The target is a glycoprotease family protein from Cyanophyceae: MSLVRWILGIHTTTPVLGLALLPLEPGLGETRSQSWWLDREMAAQLHPCLKVFLAGQAWSQIAGIAVALGPGSFTGSRLGVSVARLLGQQLGIPVFGYSALAVLARQVWQEQGSPPQPLTVAVQMDAKRGERYGGVYRVTEEGVAAEVADRLWEEEAWQATLRQWPQALSVNAADFVDSAPVVALAELARADFRAGLRPQWQEVLPLYGRQPPIDLRGLNRTPPPQRERSAPSSR

The starting design is a 74-residue minibinder: DEKKDKSIDKLFEALEKAQKMPEDEQFKYLKKYVKKNNKDGLVDEEEVKKDLKKIVEIYKEINEDIKEEERKER

The site is mostly helical. On the target, Leu50, Trp59, Leu79, Val83, Leu86 and Leu87 offer nonpolar surface, while Arg40, Arg78 and Arg85 carry positive charge. The binder meets it mainly with helices 1 and 3. Every structure and every effect on binding described here is computed, not measured.

## Candidate 1: F12K/Q19F

In binder helix 1, Phe12 nestles against the target's His47, Leu50, Trp59, Val83 and Leu87, and Gln19 rests on target Ala44. Against the running best, for now the starting design, F12K/Q19F is predicted to bind far worse. No reliable bound arrangement emerges. A charged lysine probably suits this oily patch poorly, though Q19F may contribute.

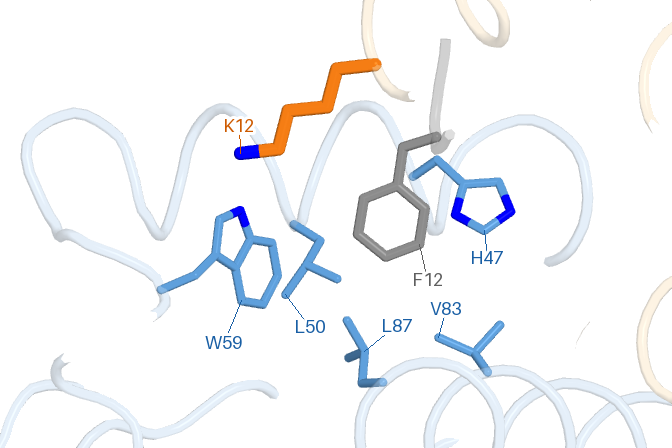
F12K laid onto the earlier pose, with the old side chain gray, the new one orange, and target His47, Leu50, Trp59, Val83 and Leu87 blue. The close-ups each come from a single predicted structure, whose polar contacts are dashed; a bond that most other predictions lack is treated as absent in the text.

## Candidate 2: I8L/V48D

Binder Ile8 lies against target Trp59, Gln90 and Leu91, while the backbone of Val48, in helix 3, hydrogen-bonds to target Gln89. The predicted binding verdict on I8L/V48D is much worsened. The binder finds no convincing placement, so contacts cannot tell us whether leucine's different branching or aspartate's charge is responsible.

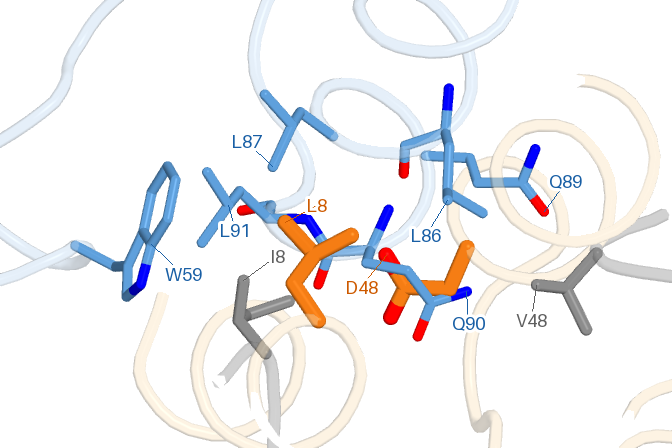
I8L/V48D laid onto the earlier pose, near target Trp59, Gln89, Gln90 and Leu91.

## Candidate 3: I58D/I62T

In binder helix 3, Ile58 leans on target Arg78 and Leu79, and Ile62 on target Thr75. For the I58D/I62T variant, the modelled strength of binding shrinks sharply. Its placement is uncertain. Two smaller, more polar side chains likely strip this helix of useful nonpolar surface.

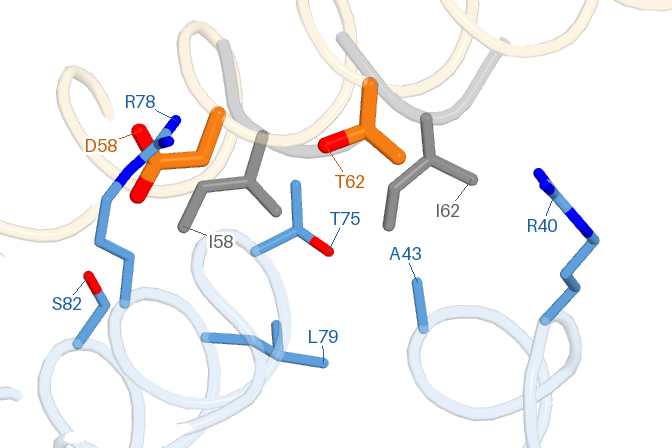
I58D/I62T laid onto the earlier pose, near target Thr75, Arg78 and Leu79.

## Candidate 4: D51E/I58P

Binder Asp51 forms a salt bridge with target Arg85 and a hydrogen bond with Gln89, and binder Ile58 covers target Arg78 and Leu79. Here D51E/I58P greatly lowers predicted binding. The binder shifts, bringing Pro58 to target Arg85, Leu86 and Gln89 and leaving Glu51 without a lasting partner. Proline lacks the backbone hydrogen that helices rely on, so it may distort helix 3.

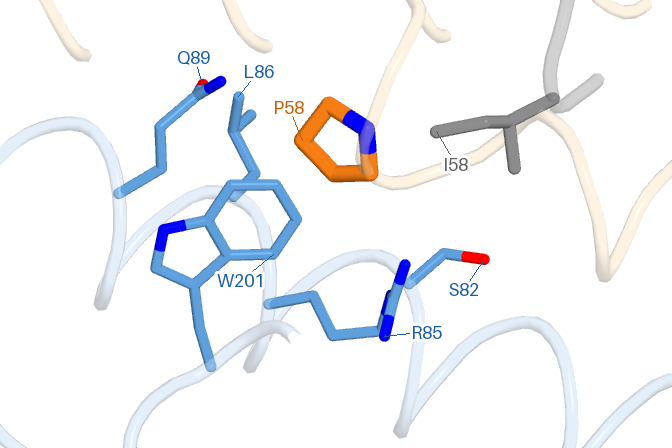
I58P with the old binder laid onto the new pose, near target Arg85, Leu86 and Gln89.

## Candidate 5: L11E/E47M

Leu11 in binder helix 1 contacts target Leu86, and Glu47 in helix 3 contacts target Trp201. Placed in the running best, L11E/E47M shifts predicted binding unfavorably. The binder docks differently, with Glu11 forming a salt bridge to target Arg78 and Met47 grazing target Thr75. The new charge pair apparently fails to repay the loss of the original arrangement.

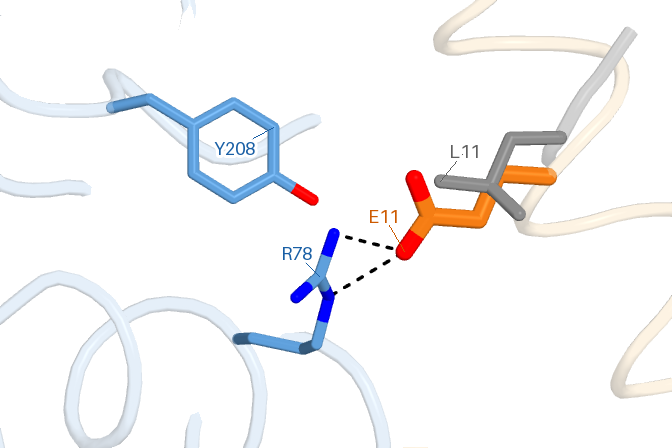
L11E with the old binder laid onto the new pose, near target Arg78 and Tyr208.

## Candidate 6: V43Q/I58D

Val43, in a binder loop, hydrogen-bonds through its backbone to target Gln90, and binder Ile58 sits on target Arg78 and Leu79. Compared with the running best, V43Q/I58D is computed to be far worse. The binder slides, and its Gln43 and Asp58 only brush target Gln90 and Ser82, respectively. Aspartate probably cannot replace isoleucine's packing.

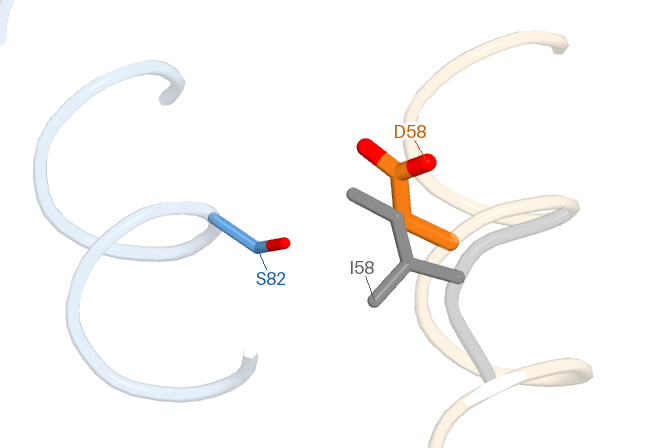
I58D with the old binder laid onto the new pose, near target Ser82.

## Candidate 7: L11H/I58D

Binder Leu11 meets target Leu86, and binder Ile58 meets target Arg78 and Leu79. The verdict on L11H/I58D is that modelled binding worsens greatly. No dependable pose appears, plausibly because both contacting helices lose a hydrophobic side chain at once.

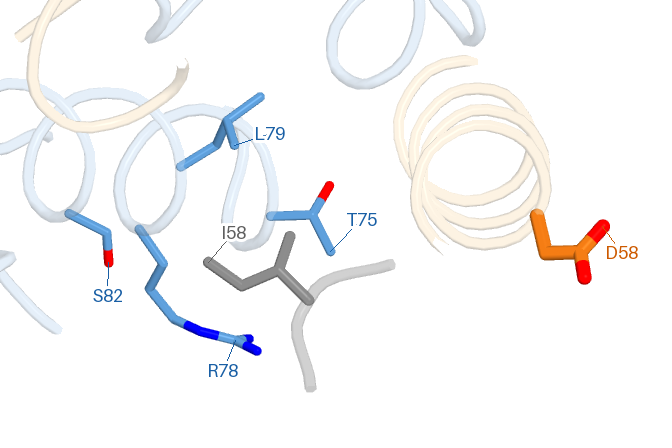
I58D laid onto the earlier pose, near target Thr75, Arg78, Leu79 and Ser82.

## Candidate 8: Q19M/E61L

Binder Gln19 rests on target Ala44, and Glu61 in helix 3 forms a salt bridge with target Arg78. For Q19M/E61L, the expected strength of binding falls steeply. Met19 only skims target Ala43, Leu61 has no regular contact, and the binder's hydrogen bonds to target Gln89 disappear. These losses may add up, but neither mutation can be singled out.

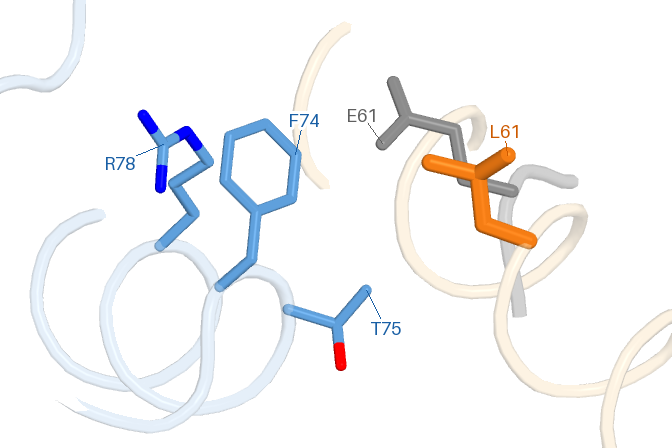
E61L beside target Phe74, Thr75 and Arg78.

## Candidate 9: V43I/E61Y

The backbone of binder Val43 bonds to target Gln90, and binder Glu61 pairs with target Arg78. Here V43I/E61Y keeps predicted binding about steady, and it is not carried forward. Ile43 lies against target Gln90 and Tyr61 against target Thr75. Binder Glu47 gains a salt bridge to target Arg85, while the hydrogen bonds to target Gln89 are lost. Gains seem to offset losses, suggesting that the Glu61 salt bridge is replaceable.

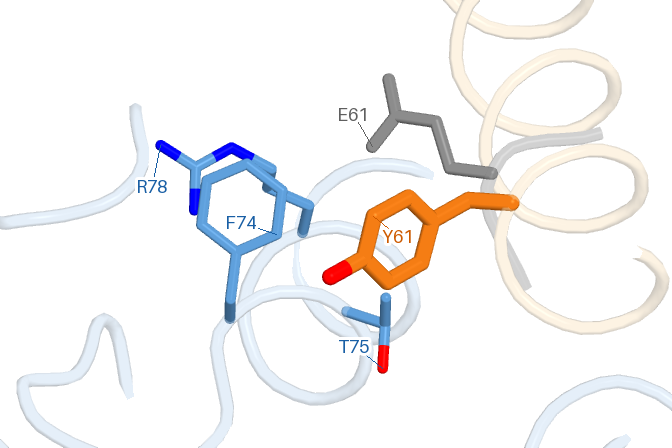
E61Y beside target Phe74, Thr75 and Arg78.

## Candidate 10: F12E/L15M

Binder Phe12 fills the patch around target Leu50, Trp59 and Leu87, while Leu15, a turn along the helix, grazes target Leu86. Introduced into the running best, F12E/L15M moves computed binding far in the unfavorable direction. No trustworthy pose results. Both charges at position 12 have now accompanied large losses, which suggests that the patch needs a nonpolar partner.

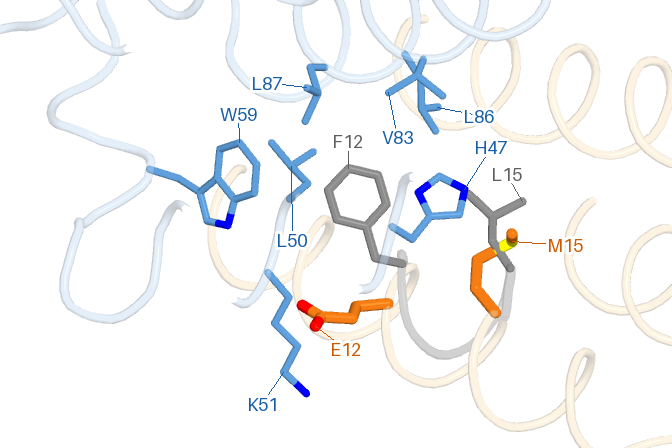
F12E/L15M laid onto the earlier pose, near target Leu50, Trp59, Leu86 and Leu87.

## Candidate 11: E16M/D51F

Glu16 in binder helix 1 touches target His47, and binder Asp51 engages target Arg85 and Gln89. Relative to the running best, E16M/D51F is predicted to be far worse. Met16 contacts target His47 and Pro48, and Phe51 spreads over target Arg85, Leu86 and Trp201. Added packing is no guarantee of improvement, and here it may not make up for the lost salt bridge to Arg85.

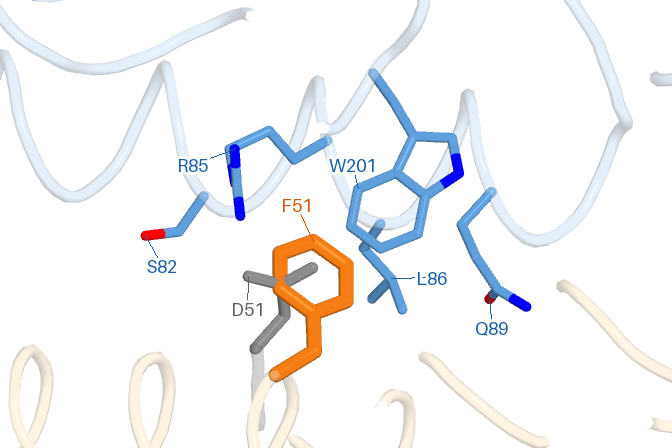
D51F beside target Arg85, Leu86, Gln89 and Trp201.

## Candidate 12: G41T/I58E

Binder loop residue Gly41 brushes target Gln90, and binder Ile58 presses on target Arg78 and Leu79. The computed binding verdict for G41T/I58E is greatly worsened. Thr41 remains peripheral, while Glu58 forms a salt bridge with target Arg78 but gives up Leu79. Even a complementary charge seems a poor substitute for hydrophobic contact here, although replacing a flexible glycine could also matter.

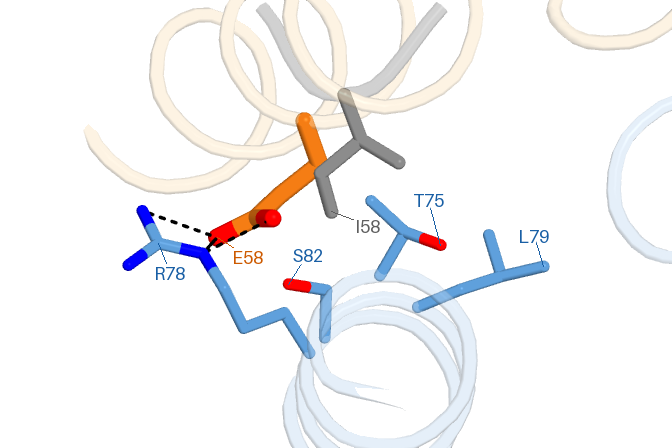
I58E beside target Thr75, Arg78, Leu79 and Ser82.

## Candidate 13: L11H/E69D

Binder Leu11 touches target Leu86, and Glu69, late in helix 3, forms a salt bridge with target Arg40. For the L11H/E69D variant, predicted binding strength drops sharply. With no settled pose, the cause stays open: histidine may be too polar for its neighbor, or aspartate too short to reach the arginine.

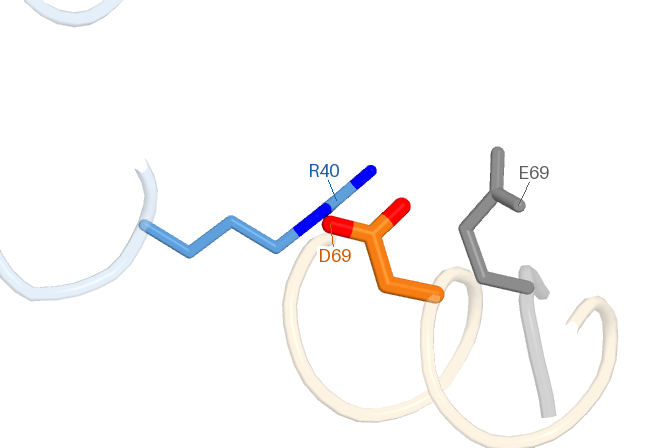
E69D laid onto the earlier pose, near target Arg40.

## Candidate 14: L42Y/D65W

Leu42 in the binder loop and Asp65 in helix 3 make only glancing contact with target Gln90 and Thr75, respectively. Here L42Y/D65W lowers modelled binding severely. The binder cannot be placed reliably, and the faint original contacts do not explain so large a loss.

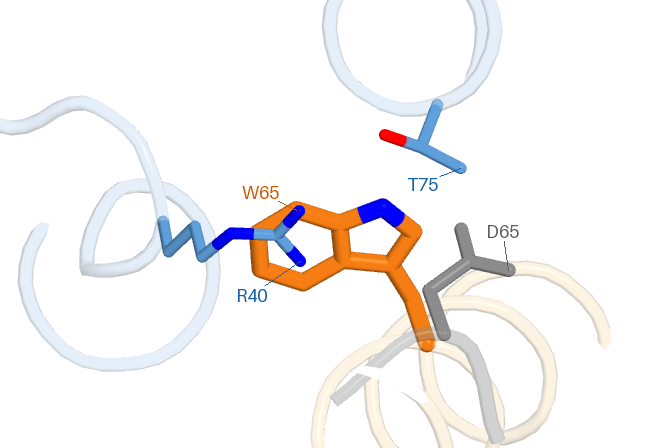
D65W laid onto the earlier pose, near target Arg40 and Thr75.

## Candidate 15: E2K/I62M

Glu2 in binder helix 1 has no consistent target contact, and binder Ile62 rests on target Thr75. Placed in the running best, E2K/I62M shifts predicted binding favorably, and both mutations are carried forward. Met62 keeps target Thr75 and also reaches Met42 and Ala43, while binder Lys2 stays unengaged. Binder Gln19 and Tyr59 gain hydrogen bonds to the target's Ala43 backbone and His47, respectively. Methionine's longer, flexible chain is a plausible cause, though it is not tested alone.

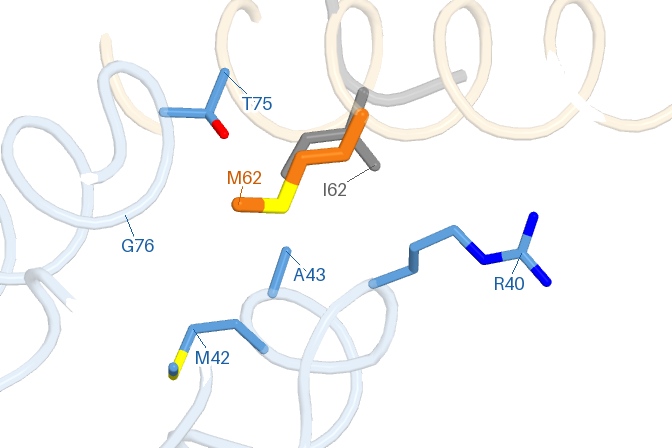
I62M beside target Met42, Ala43 and Thr75.

## Candidate 16: D1H/G41V

In the new running best, the binder's terminal Asp1 just reaches target Ser60, and its Gly41 skims target Gln90. Against that design, D1H/G41V is predicted to be roughly equivalent, and it is not kept. His1 and Val41 make the same light contacts, so they probably contribute little.

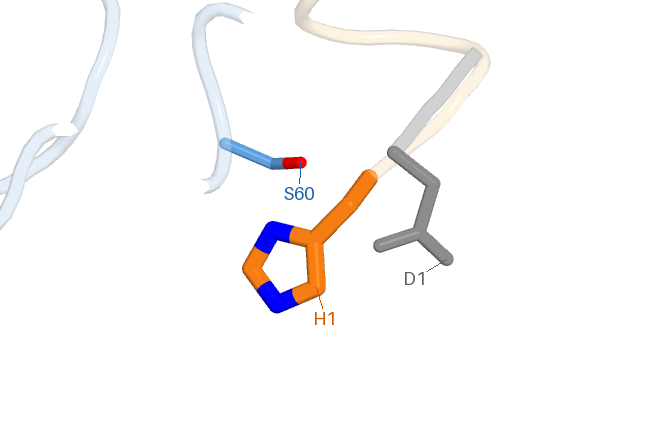
D1H beside target Ser60.

## Candidate 17: V48A/D51E

The backbone of binder Val48 bonds to target Gln89, and binder Asp51 lies against target Arg85 in a salt bridge. The predicted binding verdict on V48A/D51E is improved, making it the running best. Ala48 retains the backbone bond. Glu51 keeps the salt bridge, hydrogen-bonds to target Ser82 and contacts target Leu86. Glutamate's extra methylene likely adds reach while preserving charge, though V48A may help too. In hindsight, proline looks the likelier problem in candidate 4.

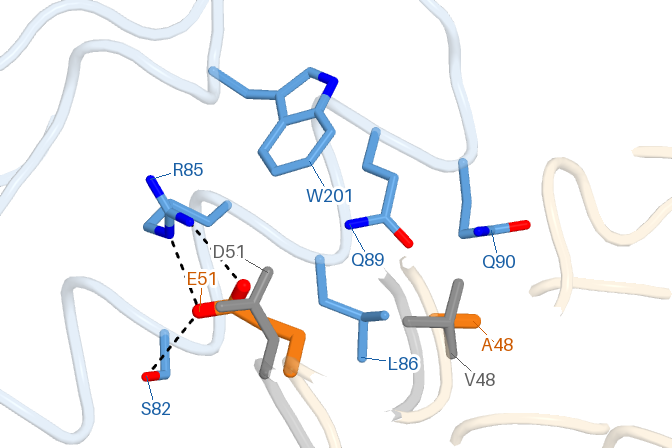
V48A/D51E beside target Ser82, Arg85, Leu86 and Gln89.

## Candidate 18: D5L/I58F

Asp5 in binder helix 1 touches target Ala58 and hydrogen-bonds to the backbone of target Trp59 and Ser60. Binder Ile58 still covers target Arg78 and Leu79. For D5L/I58F, the computed strength of binding shrinks greatly. The binder docks another way, with Leu5 on target Phe74, Thr75 and Arg78, and Phe58 on target His47, Leu50, Lys51 and Trp59. Lost hydrogen bonds and a bulkier ring may both disfavor the earlier arrangement.

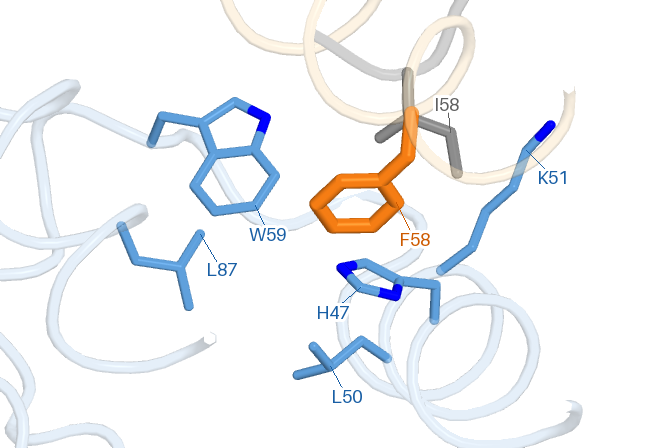
I58F with the old binder laid onto the new pose, near target His47, Leu50, Lys51 and Trp59.

## What the target wants

The overall best is candidate 17, which carries E2K/V48A/D51E/I62M and is predicted to bind far better than the start, with a confidently modelled interface: DKKKDKSIDKLFEALEKAQKMPEDEQFKYLKKYVKKNNKDGLVDEEEAKKELKKIVEIYKEMNEDIKEEERKER

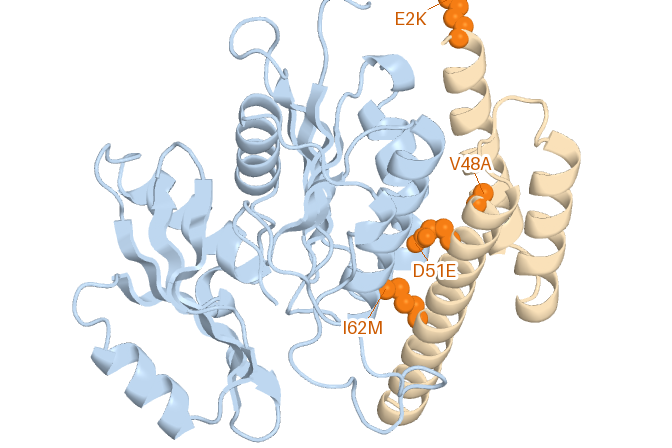
The final complex, with the target pale blue, the binder pale orange and the side chains of E2K/V48A/D51E/I62M as orange spheres.

The predictions favor a binder with nonpolar faces on two helices. On helix 1, Ile8, Leu11 and Phe12 cover the target surface around Trp59, Leu86 and Leu87. On helix 3, Ile55 and Ile58 follow the target helix from Arg78 to Val83, and a long, flexible Met62 reaches target Met42 and Ala43.

Around this core, they favor well-placed polar groups: binder Glu51 for target Arg85 and Ser82, binder Asp5 and Gln19 for the target backbone, and binder Tyr59 for target His47. Binder positions 1, 41, 43 and 61 tolerate at least some change.

They disfavor charged or polar replacements at binder positions 11, 12 and 58, proline or phenylalanine at 58, and trading the acid at 51 for an aromatic ring. Because every candidate changes two residues, these preferences are inferences, firmest at positions 11, 12 and 58, where different pairings agree.